Swapping residues in a nanobody against a bacterial protein

The target is a bacterial carboxymuconolactone decarboxylase-like domain-containing protein.

Target sequence: MSTEHIASPRAAAAHFTPELTALIEDPLYSERVWDDTRLSPRDRSIATLAAIVALYRPDELRAQLRRAVGNGLTLPEISALITHTAFYGGFPAAISASVIAHEVLGPVS

Starting nanobody, numbered sequentially: QVQLVESGGGLVQAGGSLRLSCAASGFELSEFNSYWYRQAPGKEREWVAAITPEDGKPEYADSVKGRFTISRDNAKNTVYLQMNSLKPEDTAVYYCYVVNDDNYWGQGTQVTVSA

This is the structural model for those sequences.
């Protein structure tokens, strides 16, 4: 693979899985999932943060931390969530997520 | 029963100053972290400053460090945000925020910084 300018993963994915790319870029699809009342926006934010911390997706984490506060999670709850996630997703990812959470949301202690 | 009431917002020219106040009732601010957050149109609320309960140690978001100062007056049960060297990008509704058993948000006070 050439090392000069690698296309973004999302753009490159369109060549093999164009239907996946269309779903990712459809804002109405995302809204339909989040608007489904079987899980509250709060519960969806808990699930989202846990997945993003465990998979260590810092590109999404900042936005989803702010969304979680908007959906009613408290800063101590987010702290506990990150700590809990460490036992299932690994401590280094959780520690890195904690640094980002402090930058985005402020201190807890 | 718990209330947070912000005041002190307004219109100010770039480079100017404002002092925001958040008066609390129903609990003692000295027992909890107090925060200022802000929300610009079309954006999520973002953290601005925090002050700890015991020692009153301040922390600031990078975007305001050196320009804003958070303080608390325990006798008045009030937290303040002194905003200096204001920029148009500081335009937002400013919220006081405290966490004890639940989230407590004030109603917000508008700050508008004209170029």
């Amino acid at each position: 693979m050439s090392t000069e300018h690698i296309a973004s993963p999302r753009a490159a994915a369109a060549h093999f899985t164009p239907e996946l790319t269309a779903l990712i870029e459809d804002p109405l699809y995302s809204e339909r999932v989040w608007d489904d009342t079987r899980l509250s926006p709060r519960d969806r934010s808990i699930a989202t943060l846990a997945a993003i911390v465990a998979l260590y997706r810092p590109d999404e984490l900042r936005a989803q931390l702010r969304r979680a506060v908007g959906n009613g999670l408290t800063l101590p709850e987010i702290s506990a969530l990150i700590t809990h996630t460490a036992f299932y997703g690994g401590f280094p990812a959780a520690i890195s997520a904690s640094v980002i959470a402090h930058e985005v949301l402020g201190p807890v202690s | 029963q718990v209330q947070l009431v912000e005041s002190g917002g307004g219109l100010v020219q770039a480079g100017g100053s404002l002092r925001l106040s958040c008066a609390a009732s129903g609990f003692e601010l000295s027992e909890f972290n107090s925060y200022w957050y802000r929300q610009a149109p079309g954006k999520e609320r973002e953290w601005v400053a925090a002050i700890t309960p015991e020692d009153g140690k301040p922390e600031y978001a990078d975007s305001v460090k050196g320009r804003f100062t958070i303080s608390r007056d325990n006798a008045k049960n009030t937290v303040y945000l002194q905003m200096n060297s204001l920029k148009p990008e500081d335009t937002a509704v400013y919220y006081c925020y405290v966490v004890n058993d639940d989230n407590y948000w004030g109603q917000g006070t508008q700050v508008t910084v004209s170029a």

All structures and binding effects here are computed predictions, not experimental measurements.

In the binder's CDR2, E59 hydrogen-bonds to target H102 and rests against target P107. Is E59Y likely to make the binder stickier? No, it is predicted to be far less sticky. No reliable pose emerges, perhaps because a bulky ring cannot reproduce the carboxylate's bond to the histidine.

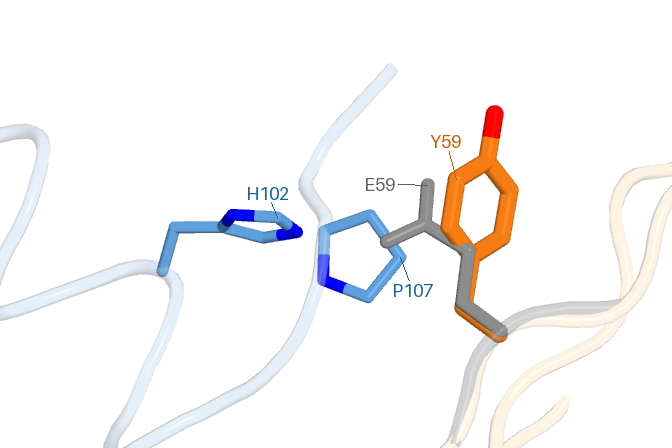
E59Y laid onto the earlier pose near target H102 and P107, with the old side chain gray, the new one orange and target residues blue. Each close-up shows one of several predicted models, with close polar atoms joined by dashes; a bond that most other predictions lack is treated as absent in the text.

Binder Y35 and Y97 both lie against target L75, Y35 also bonds to the target's P107 backbone, and binder V99 touches target T74 and P76. Following Y35W, Y97H and V99F, how does the candidate compare with the starting design? It is predicted to bind far worse. Its position on the target becomes uncertain. Larger rings may crowd this patch, though no single swap can be blamed.

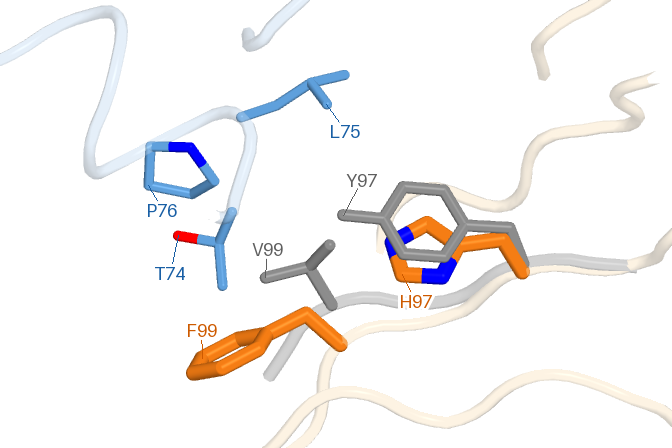
V99F and Y97H laid onto the earlier pose near target T74, L75 and P76.

D101, in the binder's CDR3, has no lasting contact with the target. Should D101K be considered a downgrade? No, it is a predicted upgrade, and it is carried forward. The lysine makes no lasting contact either, so the contacts do not explain the gain from this charge reversal.

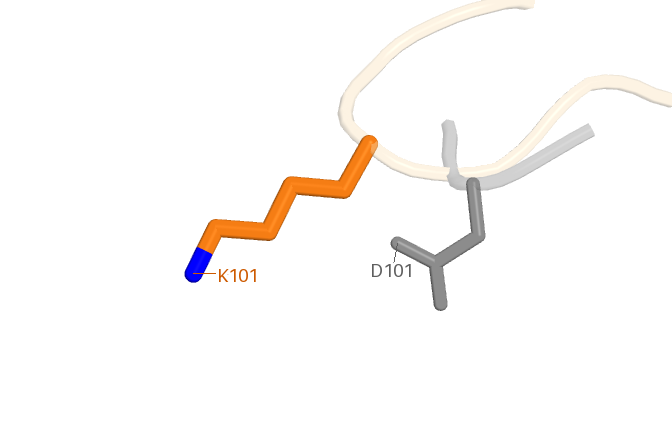
D101K, with no target residue close enough to be drawn.

Binder A50, in CDR2, sits against target P107. What happens to affinity when A50L is introduced? Predicted affinity falls sharply, and the complex has no dependable pose. Leucine is hydrophobic too, so the likely trouble is size: the proline may leave room for little more than a methyl group.

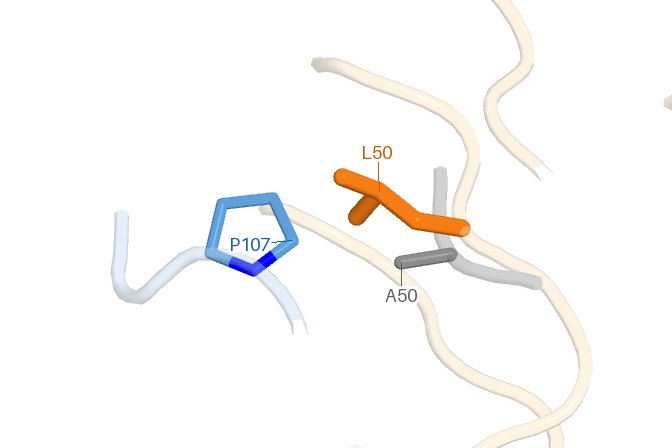
A50L beside target P107.

Binder Y97 leans on target L75. Does a candidate with Y97W outperform the best design so far? No, it is predicted to underperform badly. It finds no convincing placement, which suggests that the larger indole does not fit beside the leucine.

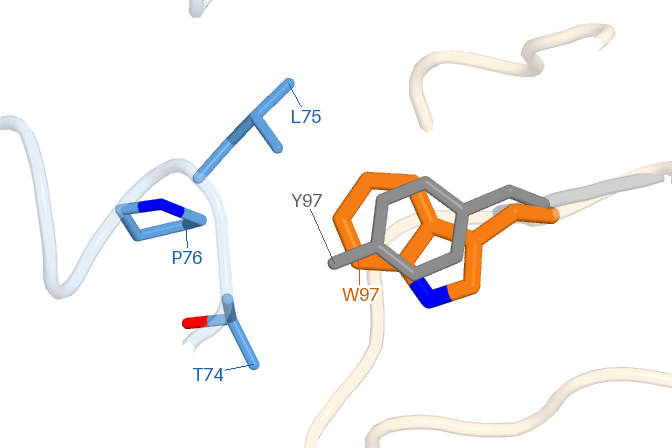
Y97W laid onto the earlier pose near target T74, L75 and P76.

Is E59G, which removes the binder side chain that meets target H102 and P107, likely to make the binder stickier? No, it is likely less sticky. Glycine keeps no regular contact, and a hydrogen bond gained between binder N103 and the target's G72 backbone apparently does not compensate. Since both tyrosine and glycine lose ground, the glutamate itself seems to matter.

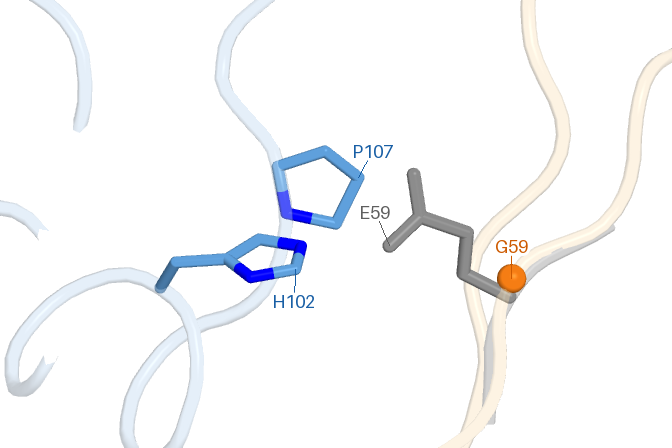
E59G near target H102 and P107.

Binder Y35, in CDR1, nestles against target L75 and P107 and hydrogen-bonds to the P107 backbone. Following Y35F, how does the candidate compare with the best design so far? It is predicted to bind worse. The binder adopts a different pose, with F35 only grazing target V104 and L105. Phenylalanine lacks just the hydroxyl, so that group probably helps hold the binder in register.

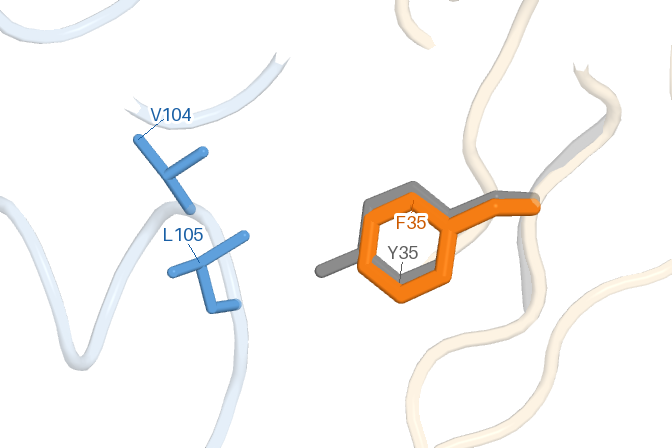
Y35F near target V104 and L105, with the old binder laid onto the new pose.

Binder V99, in CDR3, rests on target P76. Would V99T be a downgrade? No, it is a predicted upgrade and joins D101K in the best design so far. T99 still touches P76, while binder N33 and N103 gain hydrogen bonds to the target backbone at P107 and L73, respectively. Binder E44 loses touch with target R67, and binder W47 with target E103 and V104. Threonine is about the size of valine but more polar, and may let the binder settle closer to the target's exposed backbone.

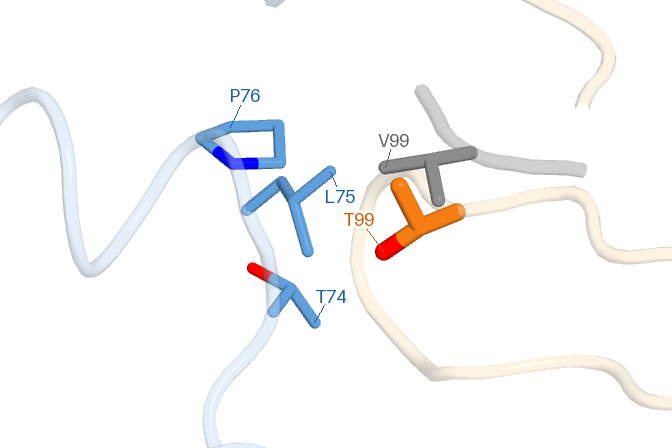
V99T near target T74, L75 and P76, with the old binder laid onto the new pose.

What happens to affinity when Y97L replaces the binder ring that lies on target L75? Predicted affinity drops steeply. The pose shifts, and L97 only brushes target V69. Binder Y35 loses target L75 and trades its backbone bond from P107 to L105, while binder Y37 trades its own from L105 to R66. Binder E44 gains a salt bridge with target R67, evidently not enough. In this setting, the ring at 97 seems to help keep the other tyrosines aligned.

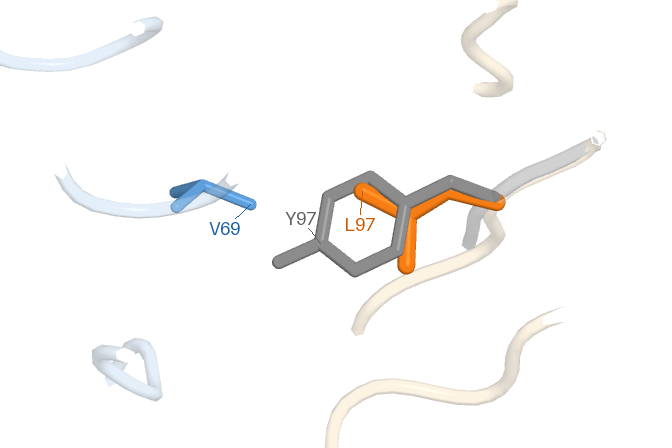
Y97L near target V69, with the old binder laid onto the new pose.

Binder N33 bonds to the target backbone at P107 and V108, S34 has no lasting contact, and Y97 lies on target L75. Does a candidate with N33T, S34N and Y97L outperform the best design so far? No, it is predicted to fall far short. In a different pose, T33 skims target L105 and G106, N34 makes no regular contact, and L97 skims target V69. Y97L alone also moves the binder, so it may contribute here.

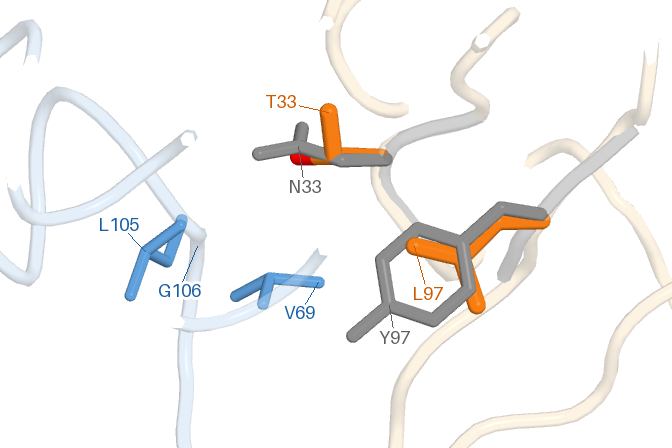
N33T and Y97L near target V69, L105 and G106, with the old binder laid onto the new pose.

Binder N33 bonds to the target's P107 and V108 backbone, E59 to target H102, and N103 to the target's L73 backbone while touching T74. Are N33F, E59N and N103L together likely to make the binder stickier? No, it is likely far less sticky, with no trustworthy pose. Phenylalanine and leucine side chains cannot hydrogen-bond, and asparagine lacks glutamate's reach and charge, so any of the swaps could be responsible.

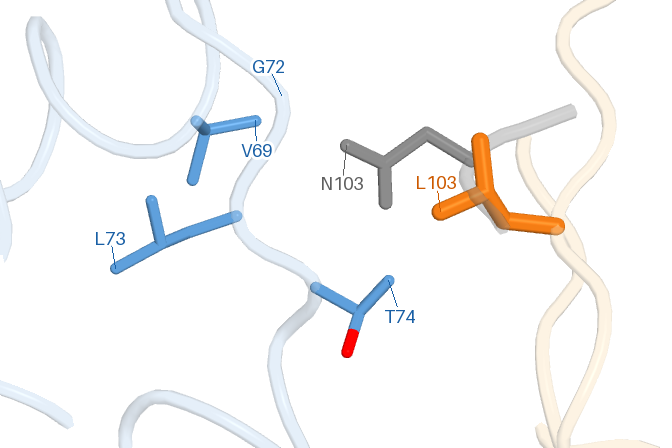
N103L laid onto the earlier pose near target V69, G72, L73 and T74.

Binder Y35 holds target L75 and P107, whereas N100 and D102 only graze target T74. Following Y35K, N100S and D102E, how does the candidate compare with the best design so far? It is predicted to bind far worse, and its pose is unresolved. Losing the tyrosine's ring and hydroxyl is a plausible cause, given Y35F, but the other swaps are not tested separately.

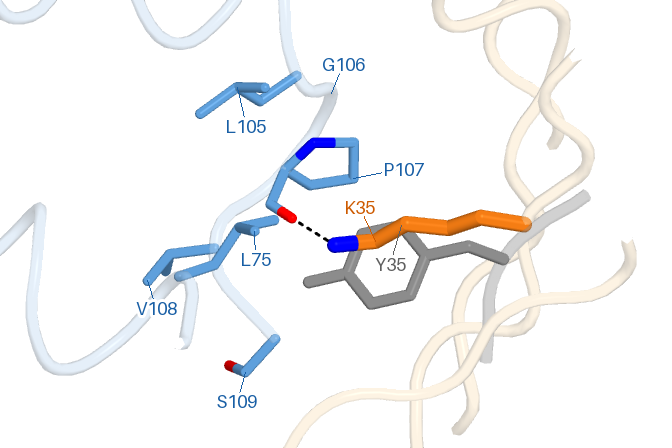
Y35K near target L75 and the stretch from L105 to S109.

Binder N33 bonds to the target's P107 and V108 backbone, while Y97 and T99 cover target L75 and P76. Is the combination of N33S, Y97R and T99K a downgrade? Yes, a large predicted downgrade, with no settled pose. Long, positively charged side chains may suit this nonpolar patch poorly, although the serine could also play a part.

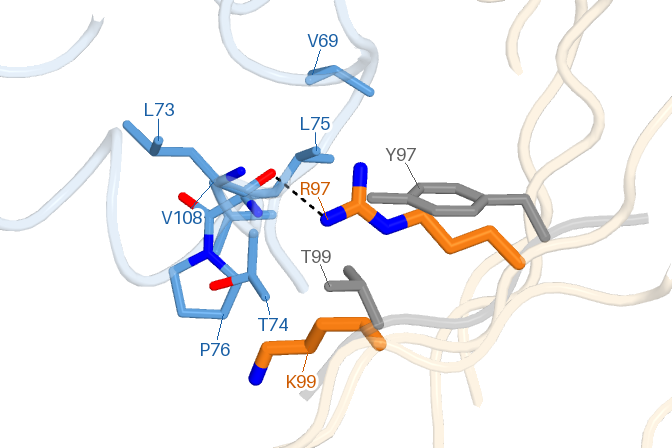
Y97R and T99K near target V69, L73 to P76, and V108.

Binder P53, in CDR2, has no lasting target contact, while N33 bonds to the target's P107 and V108 backbone and Y97 lies on target L75. What happens to affinity with N33T, P53K and Y97L? Predicted affinity rises, and all three swaps are kept. T33 hydrogen-bonds to target S109, K53 brushes that same residue, and L97 has no regular contact. Binder W47 regains target E103, T99 bonds to the target's L75 backbone, and the backbone of binder N100 bonds to target T74. These bonds may offset the lost ring. The same N33T and Y97L fare badly alongside S34N, so context matters, but P53K is never tried alone and cannot take sole credit.

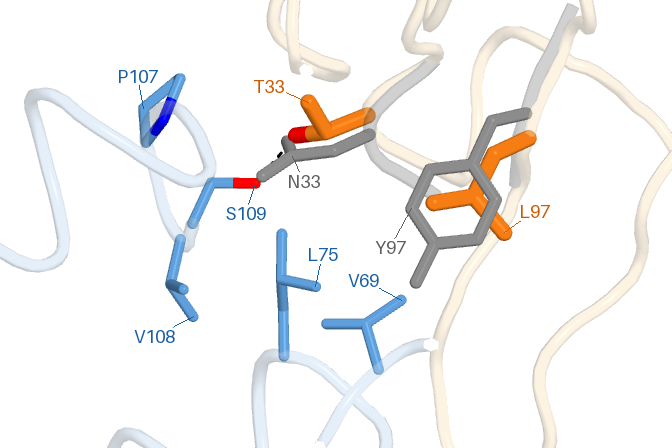
N33T and Y97L near target V69, L75, P107, V108 and S109.

Binder T33 now bonds to target S109, T99 touches target L75 and P76 and bonds to the L75 backbone, and D102 grazes target T74. Does a candidate with T33Q, T99R and D102S outperform the best design so far? No, it is predicted to underperform by a wide margin. Q33 touches S109 without bonding, R99 keeps P76 but bonds to the target's V108 backbone instead, and S102 has no lasting contact. Binder N100 and N103 lose their bonds to target T74 and L73, and binder Y37 no longer presses on target L105. The longer side chains may push CDR3 off the target loop.

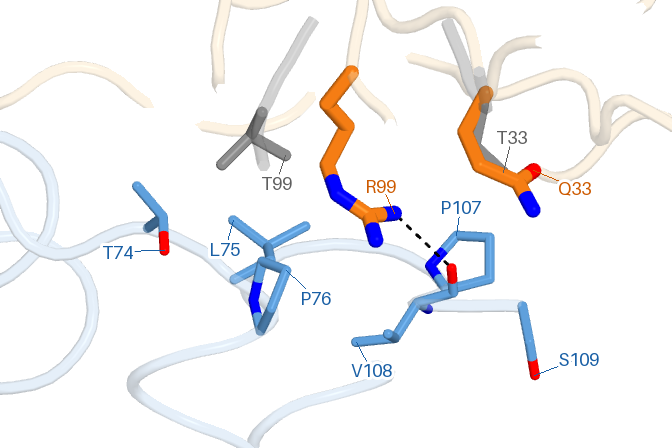
T99R and T33Q near target T74 to P76 and P107 to S109.

Binder A50 and E59 both touch target P107, E59 bonds to target H102, and the N100 backbone bonds to target T74. Are A50K, E59D and N100R likely to make the binder stickier? No, it is likely far less sticky, and no credible pose remains. Lysine may crowd the proline and the shorter aspartate may miss the histidine, though the swaps' effects cannot be separated.

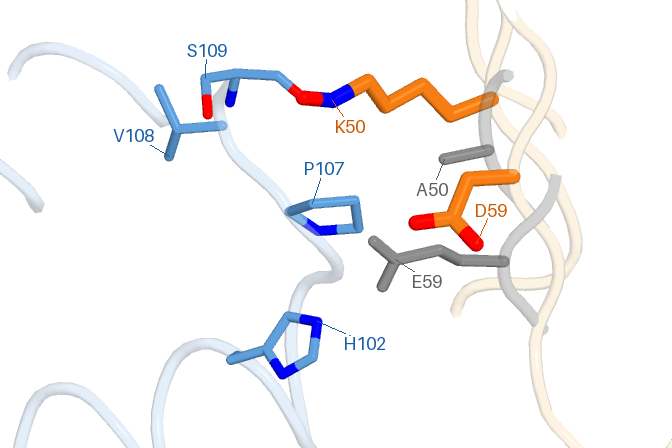
A50K and E59D near target H102, P107, V108 and S109.

The best design overall carries N33T, P53K, Y97L, V99T and D101K. It is predicted to bind far better than the start, with moderate confidence in its modelled interface.

Final sequence: QVQLVESGGGLVQAGGSLRLSCAASGFELSEFTSYWYRQAPGKEREWVAAITKEDGKPEYADSVKGRFTISRDNAKNTVYLQMNSLKPEDTAVYYCLVTNKDNYWGQGTQVTVSA

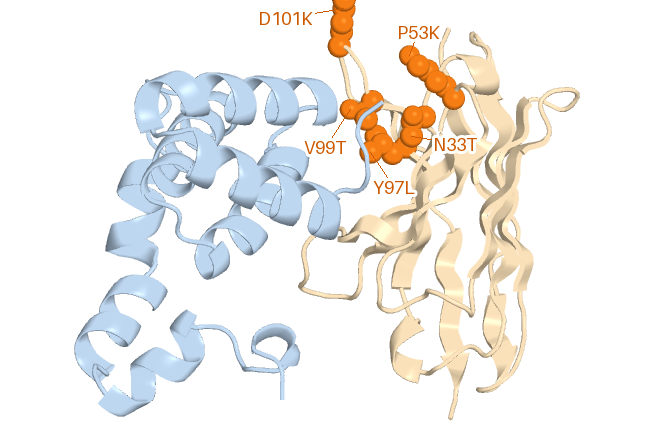
The final complex, with the target pale blue, the binder pale orange and side chains that differ from the start as orange spheres.

The predictions favor a binder that grips both the target's L73 to P76 stretch and its tail from H102 to S109. Around target P107, they favor tyrosine at binder position 35 for its ring and hydroxyl, a small alanine at 50, and glutamate at 59 to reach target H102. Binder Y37 and W47 also hold the tail, while E44 and W105 touch target R66 and V69, though none of these four is varied.

Compact polar residues suit the remaining contacts in the models: threonine at binder position 99 by target L75 and P76, asparagine at 103 by the L73 backbone, and asparagine or threonine at 33 by the tail. Lysine is favored over aspartate at 101, for unclear reasons. Position 97 favors tyrosine over tryptophan or leucine, except that leucine comes out ahead in company with T33 and K53. The predictions argue against adding bulk at 50 or 97, removing the hydroxyl at 35, replacing E59, and combinations that put long charged side chains against target L75, P76 or P107.